A minibinder against a Pseudomonas phosphopantetheine-binding protein

The target, a phosphopantetheine-binding protein from Pseudomonas: MNTEITKRVFAIVRNHLPADSFATAFDSDTELQTLGLDSLAVAGVIVSLEETFGLRFPSQRITRQTFESVRTICAAIEDLVVAASAASQP

The starting binder, a helical design of 70 residues: NSSHFKFFNLIPDEELIKLYRKFKPKAGEDKKEEEELREELKKVIKKYGDFSEKEIDEIVDEFKKYIKKN

Folding the sequences together gives this model.
């Protein structure tokens, strides 16, 4: 569950990082701003996540805290997936 | 590294996301779509600074390149 979301989020985030961040150690807890993920790249990550997971980030979740790390991004996605599943139950 | 990319840090994240969402599906379409993007982004640029037309063109070009690539 978390592993599949985490793998996809890592791939999307890596796609938006500067090439020179490649040599830097990078895990779920790494602060993405220190890797060079700027505001335009965050916007790109958000749109890619929405496309990948078939969801839309509400304005309240578009905050620095949400996109601080892969871990915080994954937590937000899990919450949105759970909320969408609950809404669609008959 | 260094560049006009720092301008995008001045835009509220929500506003930048709305522009990205709107124009990413249109990236690589005709000149009408490019002009619409330029006008919308120019309005946002002017809200957050006093930029020359040349600076505005550079910022628009960087945004356009980024959304087409990604």
């Amino acid at each position: 569950m978390n592993t599949e979301i985490t793998k996809r989020v890592f791939a999307i985030v890596r796609n938006h990082l500067p090439a020179d961040s490649f040599a830097t150690a990078f895990d779920s807890d790494t602060e993405l701003q220190t890797l060079g993920l700027d505001s335009l790249a965050v916007a790109g990550v958000i749109v890619s996540l929405e496309e990948t997971f078939g969801l839309r980030f509400p304005s309240q979740r578009i905050t620095r805290q949400t996109f601080e790390s892969v871990r915080t991004i994954c937590a937000a996605i899990e919450d949105l997936v759970v909320a969408a599943s609950a809404a669609s139950q008959p | 590294n260094s560049s006009h990319f720092k301008f995008f840090n001045l835009i509220p994240d929500e506003e930048l996301i709305k522009l990205y969402r709107k124009f990413k599906p249109k990236a690589g379409e005709d000149k009408k779509e490019e002009e619409e993007l330029r006008e919308e982004l120019k309005k946002v640029i002017k809200k957050y600074g006093d930029f020359s037309e040349k600076e505005i063109d550079e910022i628009v070009d960087e945004f356009k390149k980024y959304i087409k690539k990604n």

The site centred on a target helix with a nonpolar face running from Leu40 through Ala43 to Val47. Binder residues Phe5, Phe8, Leu16, Tyr20, Phe63 and Tyr66 surrounded Leu40, while polar contacts reached target His16, Ser39, Glu50, Glu51 and Ser59. Nothing was measured: all structures and effects on binding were a model's predictions. Each mutant was made from, and compared with, the best design so far, called the parent.

The first replacement, Arg38Lys, altered a residue of the binder's third helix that had no lasting contact with the target. Predicted binding was essentially unchanged, and the parent was kept. Lysine also stayed clear of the target, so exchanging one positive side chain for another probably mattered little.

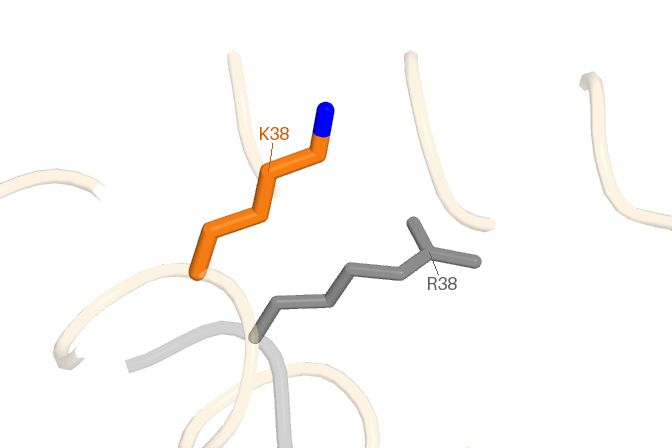
Arg38Lys, with the old side chain gray and the new one orange; target residues, blue in close-ups, are too distant to appear here. These views use one predicted model apiece and draw its polar contacts as dashes; the text counts only contacts that most of the models share.

Phe8Leu removed an aromatic ring in the first helix that rested against target Leu40. The result was a predicted loss. Leucine made no stable target contact, and hydrogen bonds rearranged around neighbouring binder Asn9. In this parent, the smaller side chain apparently could not keep hold of Leu40.

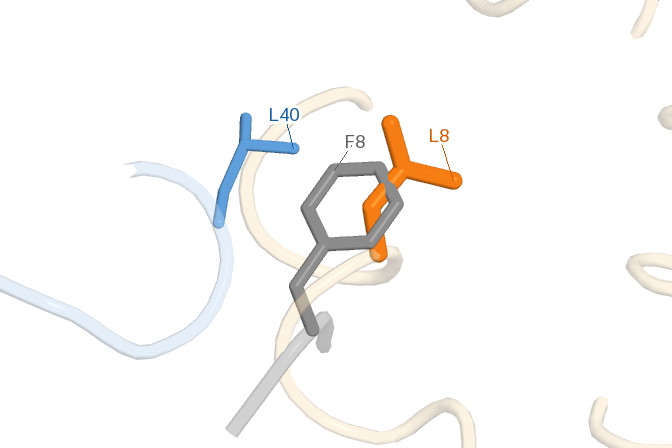
Phe8Leu beside target Leu40.

Asn9Leu replaced a first-helix amide that hydrogen-bonded to both the backbone and the side chain of target Ser39. It brought a predicted loss. The mutant could not be placed reliably on the target, so its contacts were unknown, but leucine's side chain cannot form hydrogen bonds, which offered a plausible cause.

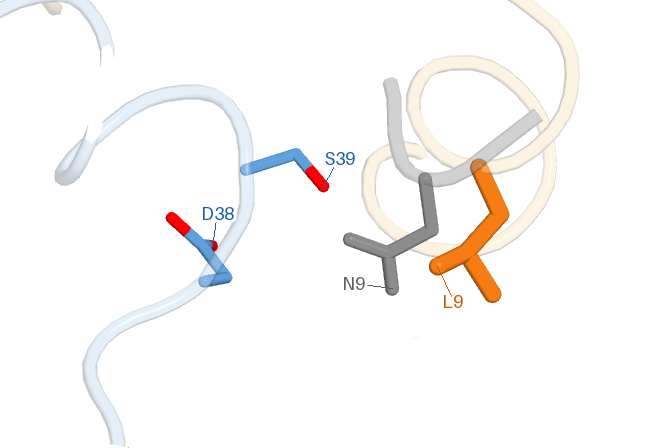
Asn9Leu with target Asp38 and Ser39.

Phe5Met/Glu14Leu/Phe63Tyr changed two rings that touched target Leu40 from the first and fourth helices, along with a second-helix glutamate hydrogen-bonded to target Ser59. A large predicted loss followed, with no trustworthy model of the complex. Removing the hydrogen-bonding group or disturbing the nonpolar cluster could have been responsible, but the effects could not be separated.

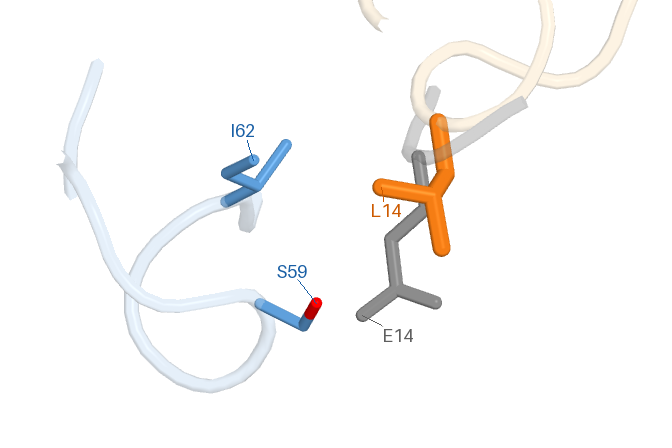
Glu14Leu with target Ser59 and Ile62.

In Asn9Ser/Asp13Ser/Phe63Ile, the old asparagine had bonded to target Ser39, the second-helix aspartate had grazed Ser39 and Ile62, and the phenylalanine had lain against Leu40. The combination gave a predicted loss. Binder Ser9 made a backbone hydrogen bond to Ser39, Ser13 had no steady partner, and Ile63 still reached Leu40. Binder Phe8 and Leu16 both slipped off Leu40, suggesting a looser enclosure of that side chain.

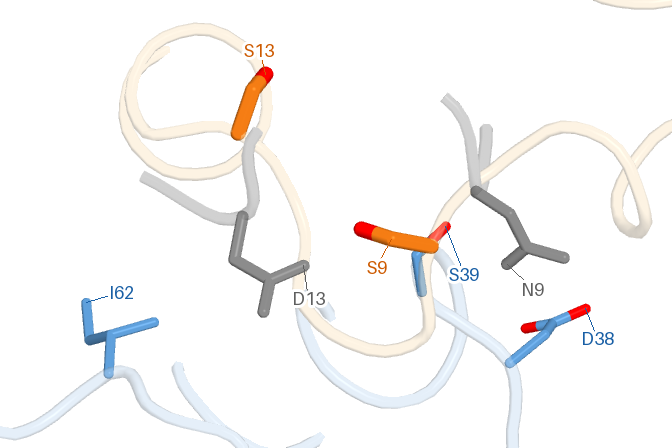
Asn9Ser and Asp13Ser with target Asp38, Ser39 and Ile62.

Ile17Val trimmed a carbon from a second-helix residue seated against target Ala43, Ile46 and Ile62. With a predicted gain, this mutant became the parent. Valine kept the same partners, and binder Asp13 formed a salt bridge with target Arg64. The smaller branched side chain may have let the helix settle more comfortably.

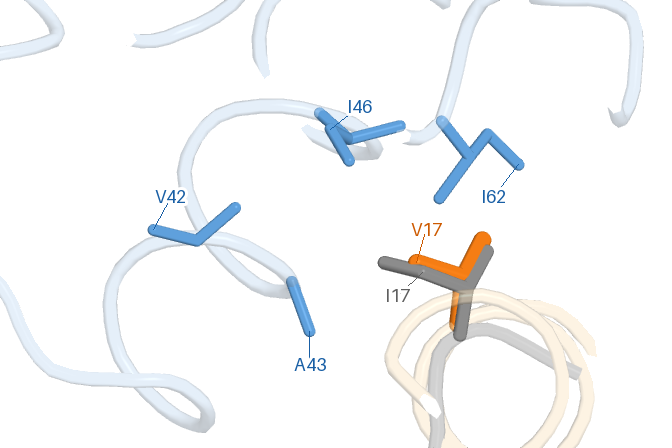
Ile17Val among target Val42, Ala43, Ile46 and Ile62.

Phe8Leu was then made in the Val17 parent, where the ring still leaned on target Leu40. The model predicted a loss, and phenylalanine stayed. This time leucine retained the contact with Leu40, so the contacts did not explain the outcome.

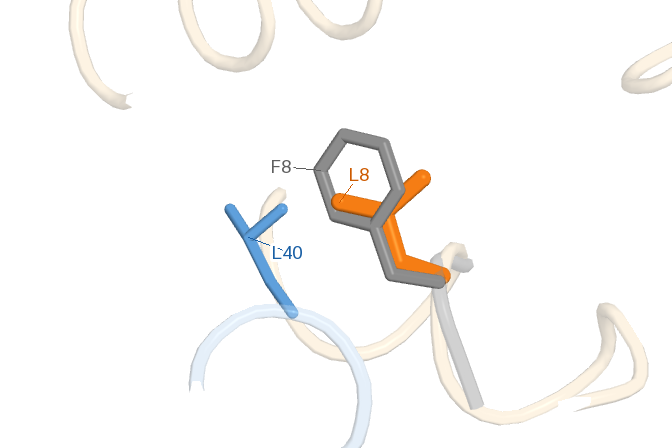
Phe8Leu and target Leu40.

Phe5Arg/Asp13Leu/Asn70Asp replaced a ring on target Leu40, the aspartate paired with target Arg64, and the binder's terminal residue, which touched target His16. It yielded a predicted gain, and all three replacements were carried forward. Arg5 remained against Leu40 while forming a salt bridge with target Asp38, as suits a long side chain with a charged tip. Leu13 traded the old salt bridge for packing against target Val42, Ile62 and Thr63, and Asp70 hydrogen-bonded to His16. Both charge pairing and added nonpolar burial could have helped.

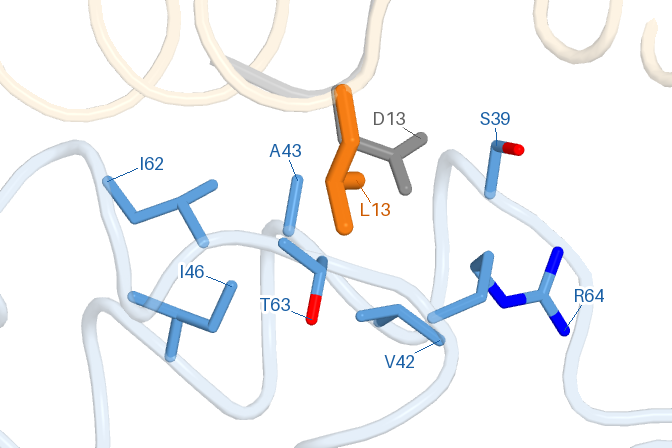
Asp13Leu with nearby target residues, including Val42, Ile62, Thr63 and Arg64.

Lys64Val/Ile67Val altered two residues of the binder's fourth helix, neither in sustained contact with the target. A predicted gain made this the new parent. The valines also stayed off the target, but binder Lys24 now touched target Val47 and hydrogen-bonded to Ser48. Any benefit was presumably indirect, perhaps through the way the binder's helices sat together.

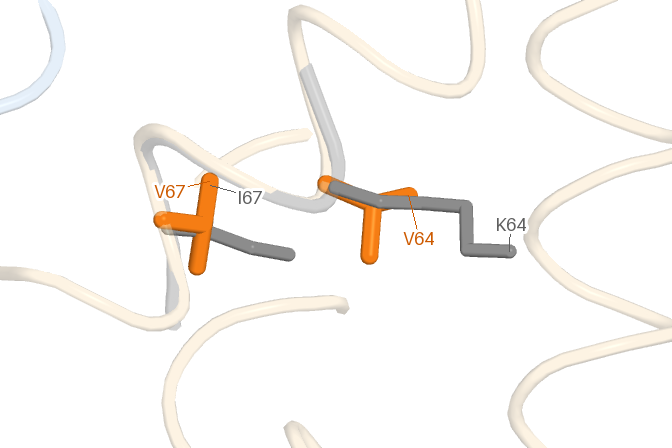
Lys64Val and Ile67Val, with no target residue near enough to draw.

Leu13Ala/Arg21Lys changed two second-helix residues. The leucine had covered target Ser39, Val42, Ile62 and Thr63. The arginine had paired with target Glu50, hydrogen-bonded to the backbone of Phe57, and lain against Arg56 despite their like charges. The predicted loss was large. Ala13 reached only Ile62, while Lys21 kept the salt bridge and touched target Val47 but lacked the backbone bond. Reduced nonpolar coverage, the absence of arginine's branched hydrogen-bonding head, or both probably accounted for it.

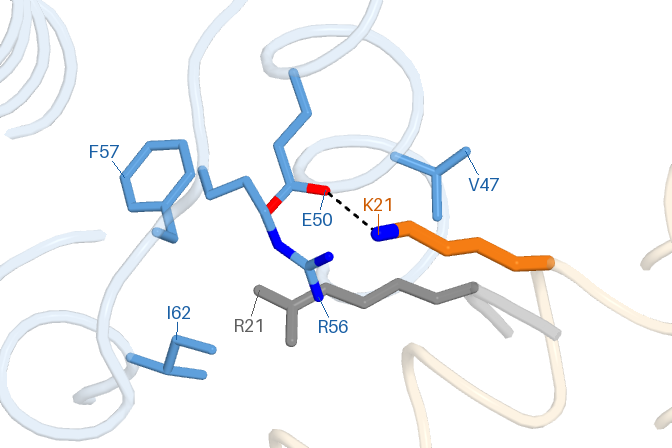
Arg21Lys with target Val47, Glu50, Arg56, Phe57 and Ile62.

Asp70Asn restored the original terminal residue in place of an aspartate that touched and hydrogen-bonded to target His16. Neither gain nor loss was predicted, and Asp70 stayed. Asparagine still touched His16, although that residue's hydrogen bonds to binder positions 66 and 70 disappeared. These bonds seemed to count for little, and the earlier triple mutant probably owed more to position 5 or 13.

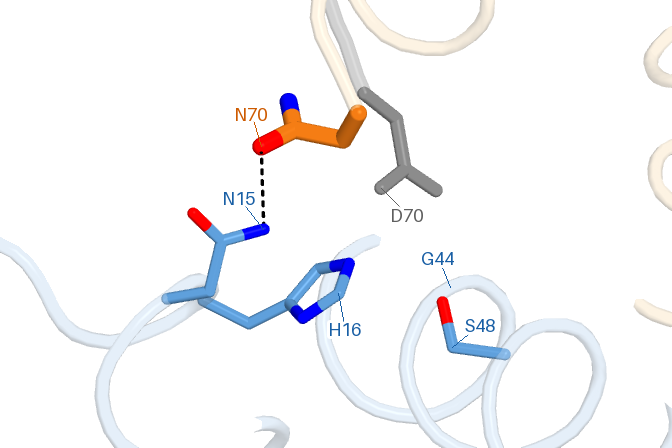
Asp70Asn with target Asn15, His16, Gly44 and Ser48.

Leu13Val/Leu16Asn shortened the leucine lying across target Ser39, Val42, Ile62 and Thr63, and made polar a second-helix neighbour that touched Ser39 and Ala43. This mutant showed a predicted loss. Val13 contacted only Ile62, and Asn16 gained a hydrogen bond to Ser39 while binder Asn9 lost one. Nonpolar packing appeared to have been surrendered for little polar return.

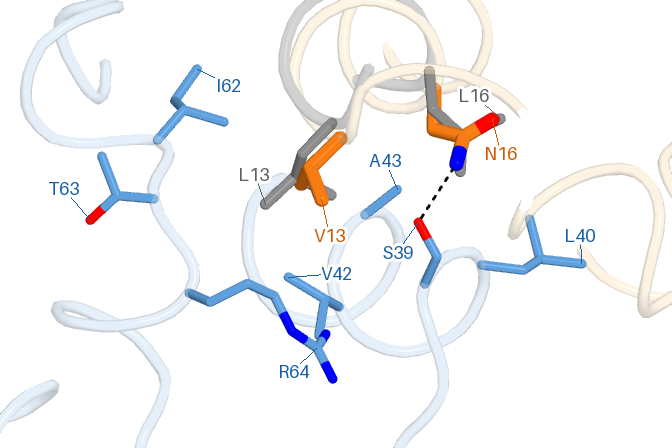
Leu13Val and Leu16Asn with target residues including Ser39, Val42, Ala43 and Ile62.

Lys24Arg exchanged a second-helix lysine that touched target Val47, hydrogen-bonded to Ser48 and formed a salt bridge with Glu51. The prediction stayed about level, so lysine was retained. Arginine preserved the Val47 contact and the salt bridge without the Ser48 bond, suggesting that either long, positive side chain would serve.

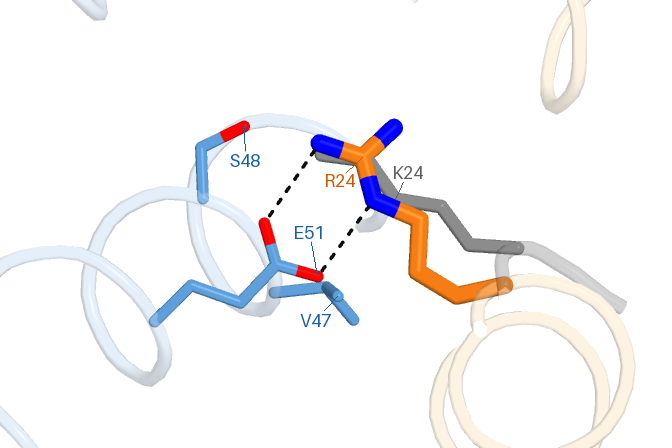
Lys24Arg with target Val47, Ser48 and Glu51.

Arg5Lys/Leu13Val/Val17Tyr altered the arginine on target Asp38 and Leu40, the leucine on the patch around Val42 and Ile62, and the valine against Ala43, Ile46 and Ile62. The model returned a large predicted loss. Lys5 merely brushed Asp38, and Val13 kept only target Ser39 and Val42. Tyr17 added contact with target Val47 and a hydrogen bond to Glu50, but binder Leu16, Arg21 and Lys24 each gave up an interaction. The bulky ring may have displaced its helix, although the other replacements could also have contributed.

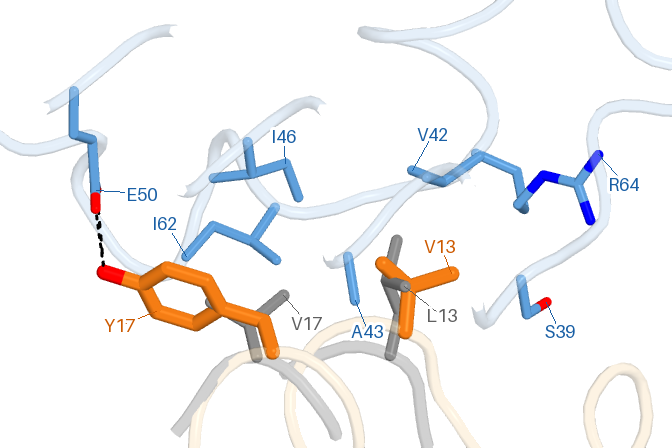
Val17Tyr and Leu13Val with target residues including Val42, Ala43, Ile46, Glu50 and Ile62.

Glu14Asp/Tyr66Arg shortened the glutamate that met target Ser59 and Ile62, and replaced a fourth-helix tyrosine that hydrogen-bonded to target His16 and touched Leu40 and Ala41. Predicted binding hardly moved, and the parent stood. Asp14 retained only Ile62. Arg66 engaged target Asp38 and Leu40 as binder Arg5 left both, so one arginine seemingly took over the other's role.

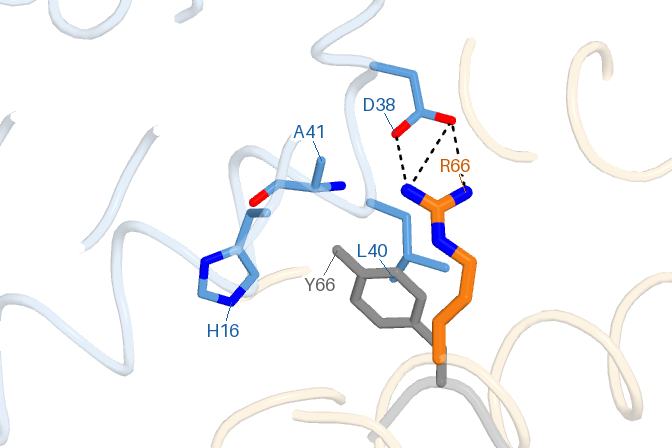
Tyr66Arg with target His16, Asp38, Leu40 and Ala41.

Phe8Leu was made again in the current parent, whose ring likewise rested on target Leu40. Here it produced a predicted gain and was kept. Leucine held the Leu40 contact, and binder Arg5 kept its salt bridge to target Asp38 while no longer packing against it. These contacts did not explain the reversal, though the intervening replacements, perhaps Arg5 one helical turn away, may have changed which shape fitted best.

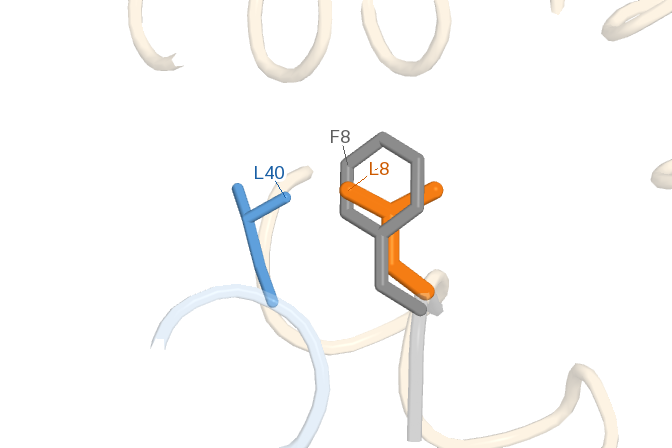
Phe8Leu next to target Leu40.

This mutant was the best overall, with a confidently modelled interface and a large predicted gain over the starting binder. It carried Phe5Arg/Phe8Leu/Asp13Leu/Ile17Val/Lys64Val/Ile67Val/Asn70Asp.

Its sequence was: NSSHRKFLNLIPLEELVKLYRKFKPKAGEDKKEEEELREELKKVIKKYGDFSEKEIDEIVDEFVKYVKKD

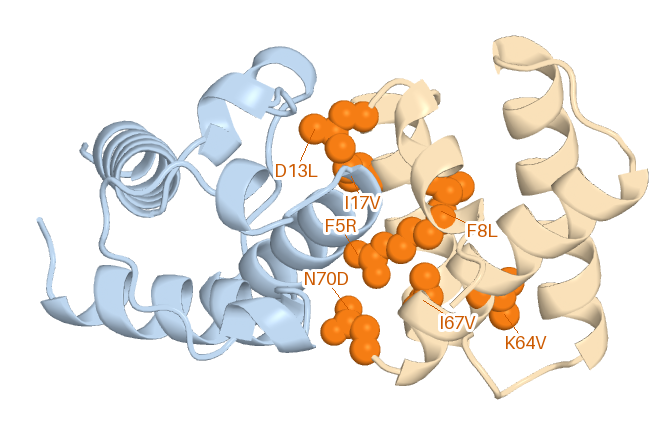
The whole final complex, with the target pale blue, the binder pale orange and the side chains that differ from the start as orange spheres.

The predictions favored a binder that covered the target's nonpolar surface with closely fitted side chains. Binder Leu8, Tyr20, Phe63 and Tyr66 enclosed target Leu40, although Tyr20 was never varied and the preference at position 8 depended on the rest of the binder. Along target Val42, Ala43, Ile46 and Ile62, the favored set was leucine at binder positions 13 and 16 and a compact valine at 17. Around this core, the best design paired binder Asn9 with target Ser39, Arg5 with Asp38, Arg21 with Glu50 and the Phe57 backbone, and a positive residue at 24 with Glu51. Binder positions 38 and 70 tolerated conservative replacements, and valines at 64 and 67 were favored as a pair without touching the target.

The predictions disfavored leucine in place of the hydrogen-bonding amide at binder position 9. On the less certain evidence of combined replacements, they also argued against a smaller residue at 13, a polar one at 16, a bulky ring at 17, lysine for arginine at 5 or 21, and the combination Phe5Met/Glu14Leu/Phe63Tyr.